Fitting an antibody Fv to a helix-and-loop surface of a Nocardioides enzyme

A surface that mixes nonpolar patches with charged side chains poses an awkward problem: a binder has to cover the greasy parts closely without stranding a charge away from water. The site here, on an AMP-dependent synthetase/ligase domain-containing protein from Nocardioides, was of that kind, with valine, alanine and phenylalanine on helices bordered by arginines and acidic loops. All structures and binding effects described here were predicted by computer, and none was measured in a laboratory.

Target sequence: MEIDWIHRPDTLNVCFNALDRHVIHGRADAVALRPDGERPTTFARLLEEVAAFGGVLRAFGVGVGDRVRSGLTGRDGLVVLLACLRVGATFVRDDSAAVAMPGGGVVRRGGQGDELDWDVVLRAGRTDPAPCAEVRADAPAIEADGRTVSTGELLESSTGWPYDALARLLAGEPVTMAP

Starting Fv: VH: QVQLPESGPRLVKPSETLSLTCSVSGESINKNNYNWTWIRQHPGKGLEWIGNIFTFGGAFYSPSLKTRLTISIDTSKNQFYLRLNSATAADTAVYYCARAYDIYDEYGKVFEVMDVWGQGTTVTVSS VL: DIVMTQSPLSLPVTPGEPASISCRSSQSLVDSDGNNLLDWYLQKPGQSPQLLIYLGSKRFSGVPDRFSGSGSGTYFTLKISRVEAEDVGVYYCMQTVEGPPTFGQGTKVEIK

Backbone model:
Amino acid sequence: MEIDWIHRPDTLNVCFNALDRHVIHGRADAVALRPDGERPTTFARLLEEVAAFGGVLRAFGVGVGDRVRSGLTGRDGLVVLLACLRVGATFVRDDSAAVAMPGGGVVRRGGQGDELDWDVVLRAGRTDPAPCAEVRADAPAIEADGRTVSTGELLESSTGWPYDALARLLAGEPVTMAP
Amino acid sequence: QVQLPESGPRLVKPSETLSLTCSVSGESINKNNYNWTWIRQHPGKGLEWIGNIFTFGGAFYSPSLKTRLTISIDTSKNQFYLRLNSATAADTAVYYCARAYDIYDEYGKVFEVMDVWGQGTTVTVSS
Amino acid sequence: DIVMTQSPLSLPVTPGEPASISCRSSQSLVDSDGNNLLDWYLQKPGQSPQLLIYLGSKRFSGVPDRFSGSGSGTYFTLKISRVEAEDVGVYYCMQTVEGPPTFGQGTKVEIK
């Protein structure tokens, strides 16, 4: 699998290599996500959403070394994961259908009260989409089931969500999403 | 009824910091997770969105102002704030705060509109 | 940024007659679910803006039914079926489909 380093050989941005790289290389209109019965999502569209959610993370002070907790899967889960990888945060899997940020911000579809609605924050994030952070290959990327997977280890083959989806995107190939 | 009076110095010298307060009355700023918004209107001109802040601290800024702009919130004082560094004559305007209110469509999708505005405060940046 | 262009910029009206204001955007204001993210505000003389129409066509609570919004995509219209003296002021359209939110330059409605 071919990988571009952003600044130096010991730094890496997995979101850049999964999304931005393909757009830069003329694949903006290629399919990235193929949901059952819905319109496919291009690399350009997915990148726009991931960068917007990265803007949400940055607006809440989330960056390199911070931990973001979520149990989201599917399309939304992939957007949150890629946004974490984009800003250098660790995606900490749990059972929640929300995104919990350090300092108390919680995002949920249909969020009310002390929670934020997904569509509201995503629109706000488009104001200042996140750039790709410089992330060390040994930085934690995903915490799940008592294990921590580093940013560099995401380049290695693995099975199960989200690793198989990431592998497809890194290769510039579409992910088929469950409905 | 909810009110959003703006307050702060009305005259700011060039290169200094423009600082404003929006005081929320008639409800707790913590009651709902609204966007608390700053809008300005230059003399004889239309409206310009400056930025907003969610109740729990996520702030978003106009790209043209973001290098000079800080929006913050203090839920214990029921207030949110505008701080614009390195003021110039181009920052002379009427400044409004507004509440972005959640509206739902028939599918439960959420949208925001600015349903409550403050009365506005004029800030002049001049020597 | 999405550019919002209103027409006309000045609209003298006779009370009791209809009025129409258009708003054109440099890009589509339709989101992925088909919603038009276009709002209309009125700023009466000496007052702060007040919301009239949201989502292109929906009247906000308390807004008289003489106000209606229509349009889709890049072209939207606000209509007043029978102008009253209290309707004078500057009307603004605003988009929220893409950040930053942007306003039209305004249409000043005044009595002839």

Numbering is sequential along each chain, without an antibody numbering scheme. Binder residues are marked VH or VL, and each candidate was compared with the parent sequence, meaning the best design up to that point.

At the start, VH F54 in CDR-H2 lay against target F60, L116, V120, V121 and A124, while VH F60 covered target V56, A59, A124 and G125. From CDR-H3, VH V110 and VH E112 met target V120. In the framework, VH W49 touched target T127 and VH K66 formed a salt bridge with target D128.

The first candidate, VH A59F in CDR-H2, ranked far lower. The alanine had only grazed the target's own A59, and with phenylalanine the complex could not be modelled reliably. There may have been no room for a ring, though the contacts could not confirm this.

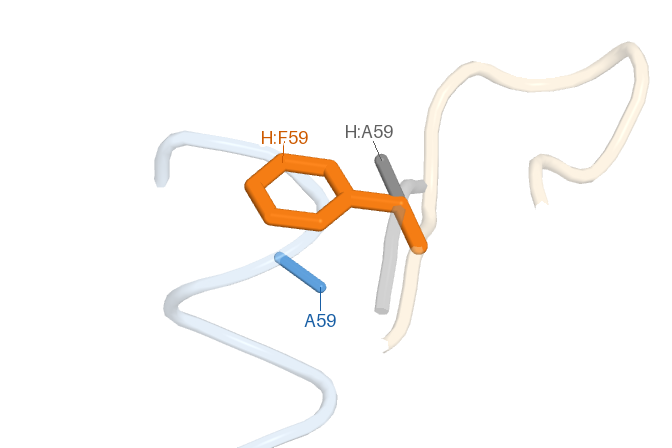
VH A59F near target A59, overlaid on the parent's pose, with the old side chain gray, the new one orange and target residues blue. Here and below, any dashes link polar atoms that lie close in one sampled model; a bond that most other predictions lack is treated as absent in the text.

VH Y34K, in CDR-H1, ranked higher and became the parent sequence. Neither tyrosine nor lysine kept a steady contact with the target, so the contacts left the gain unexplained.

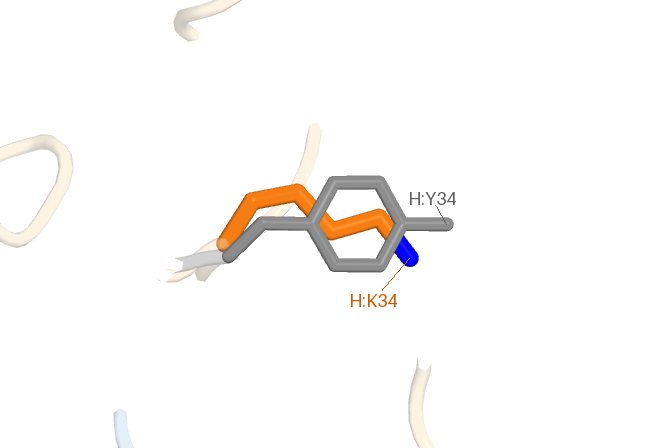
VH Y34K, with no target residue close enough to draw.

Combining VH F54W, G58W, F60N and Y61F in CDR-H2 gave a candidate that ranked far worse. No dependable binding mode emerged. VH G58 and Y61 had been marginal contacts, but both phenylalanines had covered nonpolar surface. Larger rings could have crowded the helices, and asparagine is a poor cover for valine and alanine, but no single replacement could be blamed.

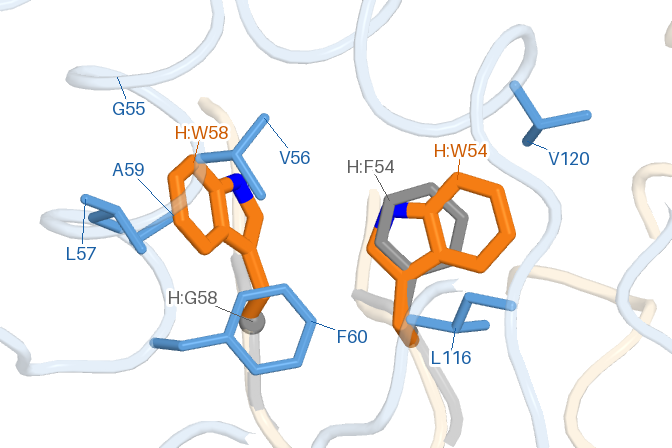
VH F54W and G58W overlaid on the parent's pose, near target V56, A59, F60, L116 and V120.

On its own, VH F60V ranked far lower. Valine retained target A124 and picked up T127, but lost V56, A59 and G125, and VH F54 also lost target V120. Being hydrophobic was apparently not enough: this position seemed to need a side chain broad enough to span both helices.

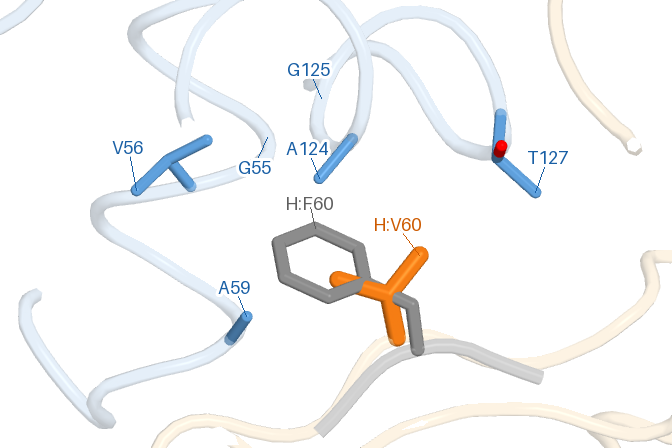
VH F60V among target G55, V56, A59, A124, G125 and T127.

With VH V110I, VL S32D and VL V97I, the next candidate ranked better, and all three were carried forward. In CDR-H3, isoleucine kept valine's contacts with target D117 and V120 and its backbone hydrogen bond to R123, and also reached target G110. In CDR-L1, aspartate turned a glancing contact with target R45 into a salt bridge, despite lying near the like-charged target E49. VL position 97 in CDR-L3 only brushed target R126, before and after. Extra nonpolar reach and charge pairing were both plausible contributors.

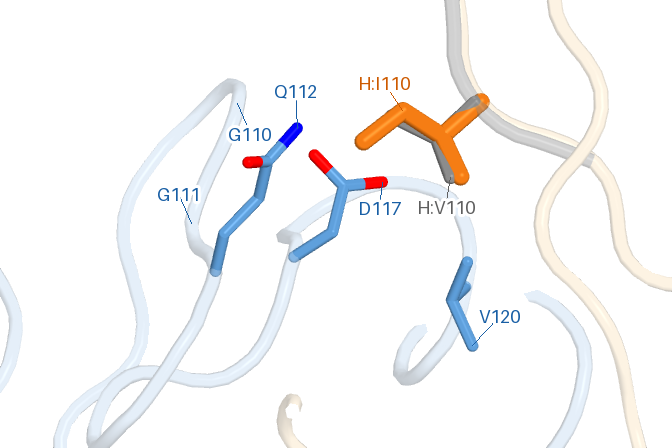
VH V110I beside target G110, G111, Q112, D117 and V120.

VH G58E and F60M, together with VL G99R and P100E, ranked far worse. The model offered no trustworthy placement. Flexible methionine had replaced the VH F60 ring, and charges had appeared at positions that previously skimmed target A59 and F60 or R126 and T127. Any of these might have disturbed the fit.

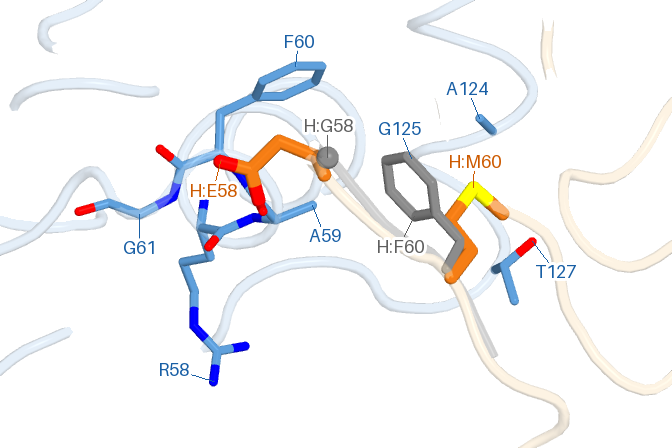
VH F60M and G58E overlaid on the parent's pose, near target A59, F60, A124, G125 and T127.

The set of VH F56Y, F60L and F111S with VL P100I ranked far lower. Its position on the target was uncertain. In the parent sequence, VH F56 had rested against target F60, G104, G105 and D114, VH F111 against target R123, and VL P100 lightly against target T127. Losing the VH F60 ring was again a suspect, though the other replacements could also have mattered.

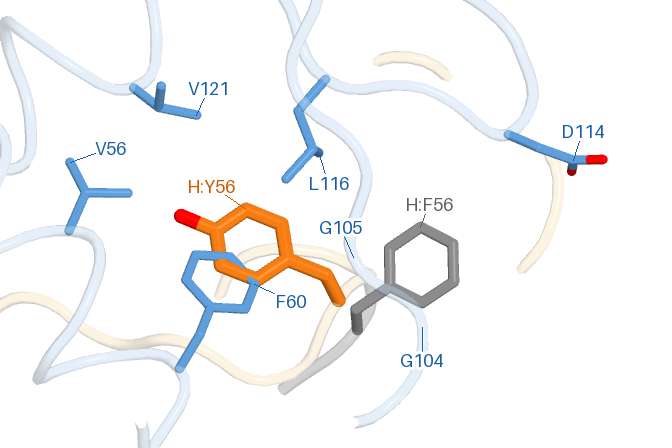
VH F56Y overlaid on the parent's pose, near target F60, G104, G105, D114 and L116.

VH I110H ranked worse. Histidine preserved the contacts with target D117 and V120 and the backbone bond to R123, but lost target G110, while VH F56 lost target G105. A flat, polar ring probably suited the surface around target V120 less well than a branched aliphatic group.

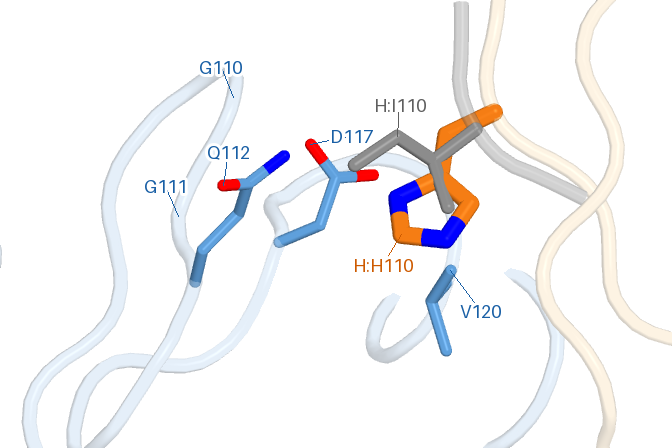
VH I110H beside target G110, G111, Q112, D117 and V120.

VH Y61K left the ranking about the same and was not retained. Both side chains merely skimmed target T127, consistent with a tolerant position at the edge of CDR-H2.

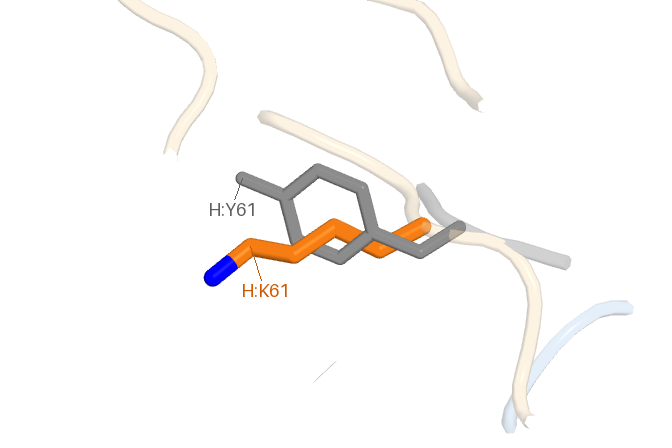
VH Y61K, with no target residue close enough to draw.

A candidate carrying VH N32G, Y104D and E112K ranked far lower. The glycine in CDR-H1 gained a backbone hydrogen bond to target D114, and VH I110 reached target Q112. However, the aspartate in CDR-H3 gave up tyrosine's hydrogen bond to target Q112, and lysine, although still against target V120, reversed the charge at VH position 112. The new contacts evidently did not compensate, but the cause of the drop was not isolated.

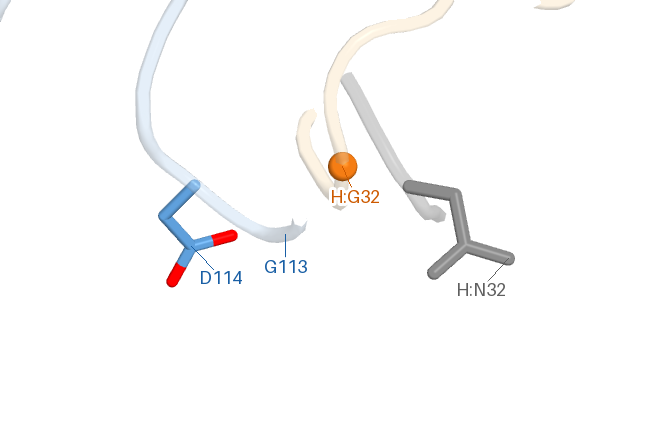
VH N32G beside target G113 and D114.

Next came VH S28A, N33A and F56G with VL E98Q, which ranked higher, and all four entered the parent sequence. VH position 28 had no steady target contact either way. VH N33A surrendered a backbone hydrogen bond with target G113 and contact with L116, and VH F56G left only a faint contact with target F60. Meanwhile, VH K34 now hydrogen-bonded to the backbones of target G111 and E115 and lay along L116. Trimming its neighbours may have let the lysine reach this loop, where backbone carbonyls would suit its ammonium group. VL E98Q also removed a negative charge near target E48, which may have eased repulsion.

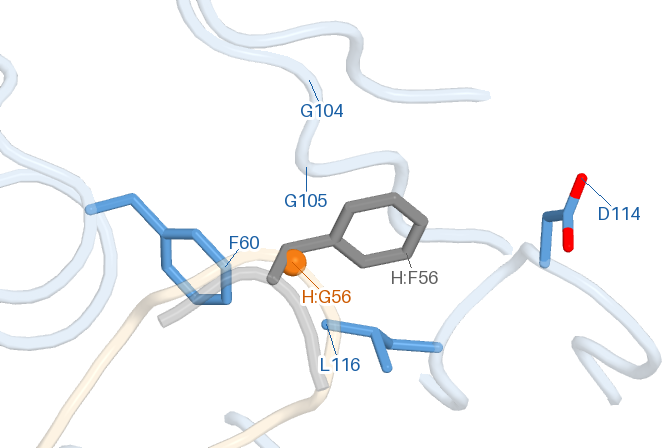
VH F56G near target F60, G104, G105, D114 and L116.

VH G58T, Y104F, I110P and F111Y together ranked far worse. No convincing complex was predicted. Proline lacks a backbone NH and restricts the loop, so it could have disrupted the hydrogen bond from VH position 110 to target R123. Threonine at VH position 58, where glycine had just brushed target A59 and F60, was another possible cause.

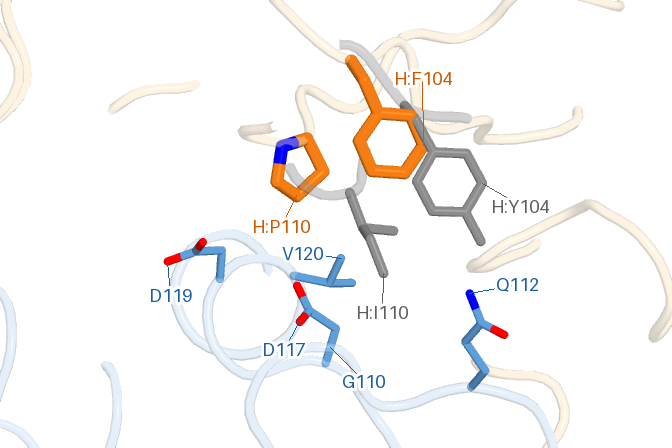
VH I110P and Y104F with target G110, Q112, D117, D119 and V120.

VH I110V and F111Y with VL D32S ranked about level, so the parent sequence stayed. Valine lost target G110, tyrosine loosened the contact with target R123, and serine gave up the salt bridge to target R45. In exchange, VL Q98 met target R126 and VL G99 made a backbone hydrogen bond with target R123. VH K109 traded one like-charged neighbour, target R123, for another, R109. Gains may have offset losses, and neither the isoleucine nor the salt bridge appeared indispensable.

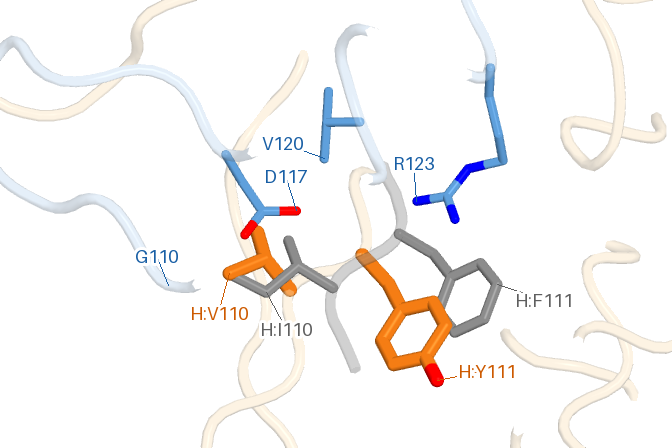
VH I110V and F111Y beside target G110, D117, V120 and R123.

The combination of VH Y104L, VH K109G and VL G99M ranked far lower. Leucine, like tyrosine by this stage, hardly met target Q112. Glycine removed the lysine's charge near target R123, but also its contact with D119. Methionine settled against target A124 and T127, while VH W49 lost T127 and VH F60 lost target G55 and V56. The methionine may have wedged into space that those aromatics needed.

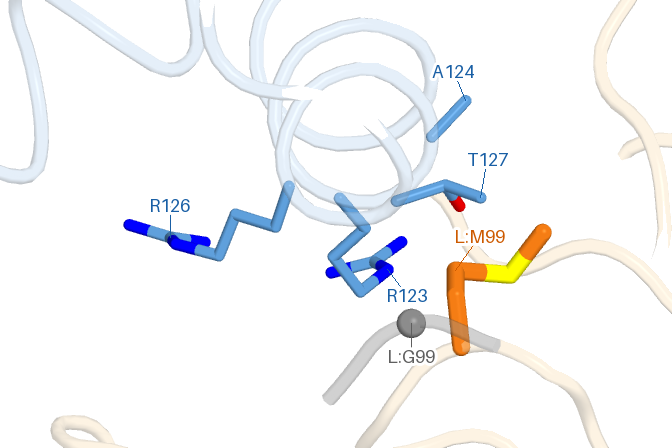
VL G99M beside target R123, A124, R126 and T127.

For VH Y101K in CDR-H3, the ranking was essentially unchanged, and the replacement was dropped. Neither residue held a steady contact with the target.

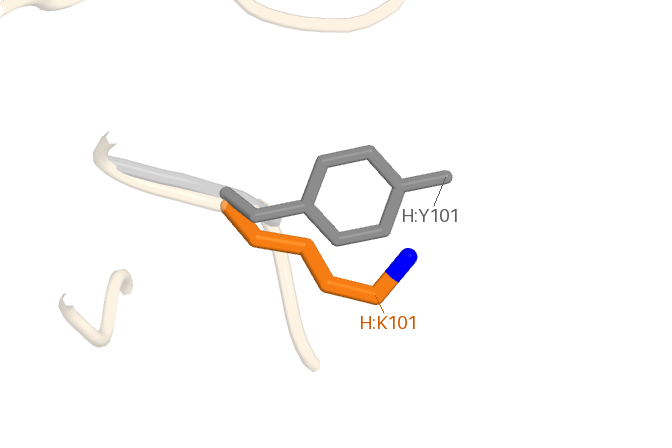
VH Y101K, with no target residue close enough to draw.

VH G56T and Y101K with VL G34D and G56A ranked about the same and were not kept. Threonine made only light contacts with target F60, G105, D114 and L116, and VH F60 lost target G55. The other replaced positions stayed clear of the target, which fitted the neutral result.

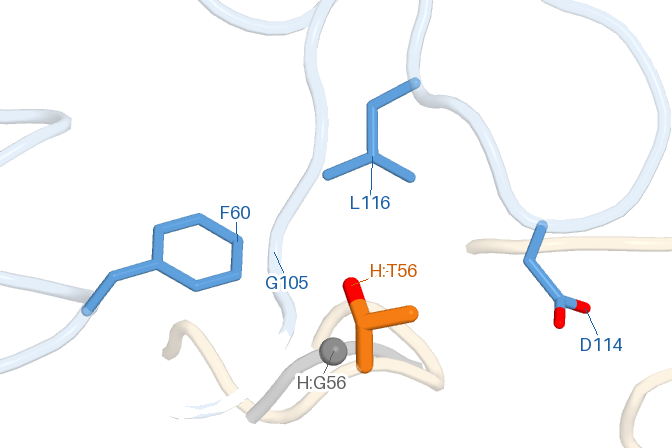
VH G56T near target F60, G105, D114 and L116.

The best design therefore carried VH S28A, N33A, Y34K, F56G and V110I with VL S32D, V97I and E98Q. It ranked far higher than the start, with a confidently predicted interface.

Final Fv: VH: QVQLPESGPRLVKPSETLSLTCSVSGEAINKNAKNWTWIRQHPGKGLEWIGNIFTGGGAFYSPSLKTRLTISIDTSKNQFYLRLNSATAADTAVYYCARAYDIYDEYGKIFEVMDVWGQGTTVTVSS VL: DIVMTQSPLSLPVTPGEPASISCRSSQSLVDDDGNNLLDWYLQKPGQSPQLLIYLGSKRFSGVPDRFSGSGSGTYFTLKISRVEAEDVGVYYCMQTIQGPPTFGQGTKVEIK

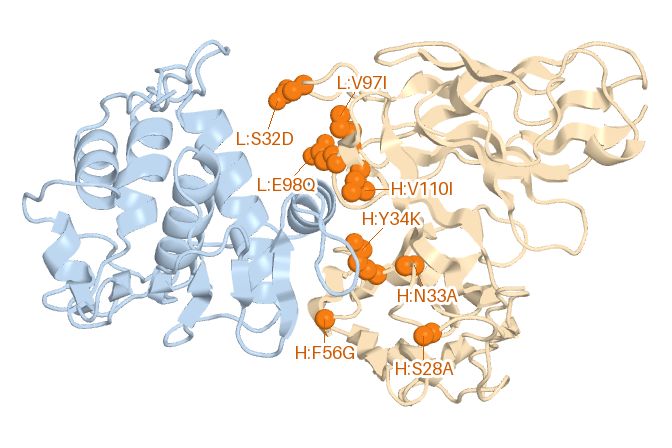
The final complex, with the target pale blue, the binder pale orange and side chains that differ from the start as orange spheres.

Overall, the predictions favored aromatic cover for the target's nonpolar helices, supplied by VH F54 over target F60, L116, V120, V121 and A124, and by VH F60 over target V56, A59, A124 and G125. The evidence was most direct for VH F60, and every candidate that replaced it ranked far lower. At VH position 110 they favored isoleucine or valine against target V120, with the backbone bond to target R123 intact. Around this core, the best model placed VH K34 against the target loop backbone, VH W49 on target T127, VH K109, F111 and E112 against target D119, R123 and V120 respectively, and salt bridges from VH K66 to target D128 and VL D32 to target R45. A ring was dispensable at VH position 56, and VH positions 61 and 101 tolerated lysine.

The predictions argued against a bulky ring at VH position 59, a smaller side chain at VH position 60 and histidine at VH position 110. Less certainly, because those replacements came only in groups, they discouraged proline at VH position 110, charge reversal at VH E112, and filling the space at VH G58 or VL G99.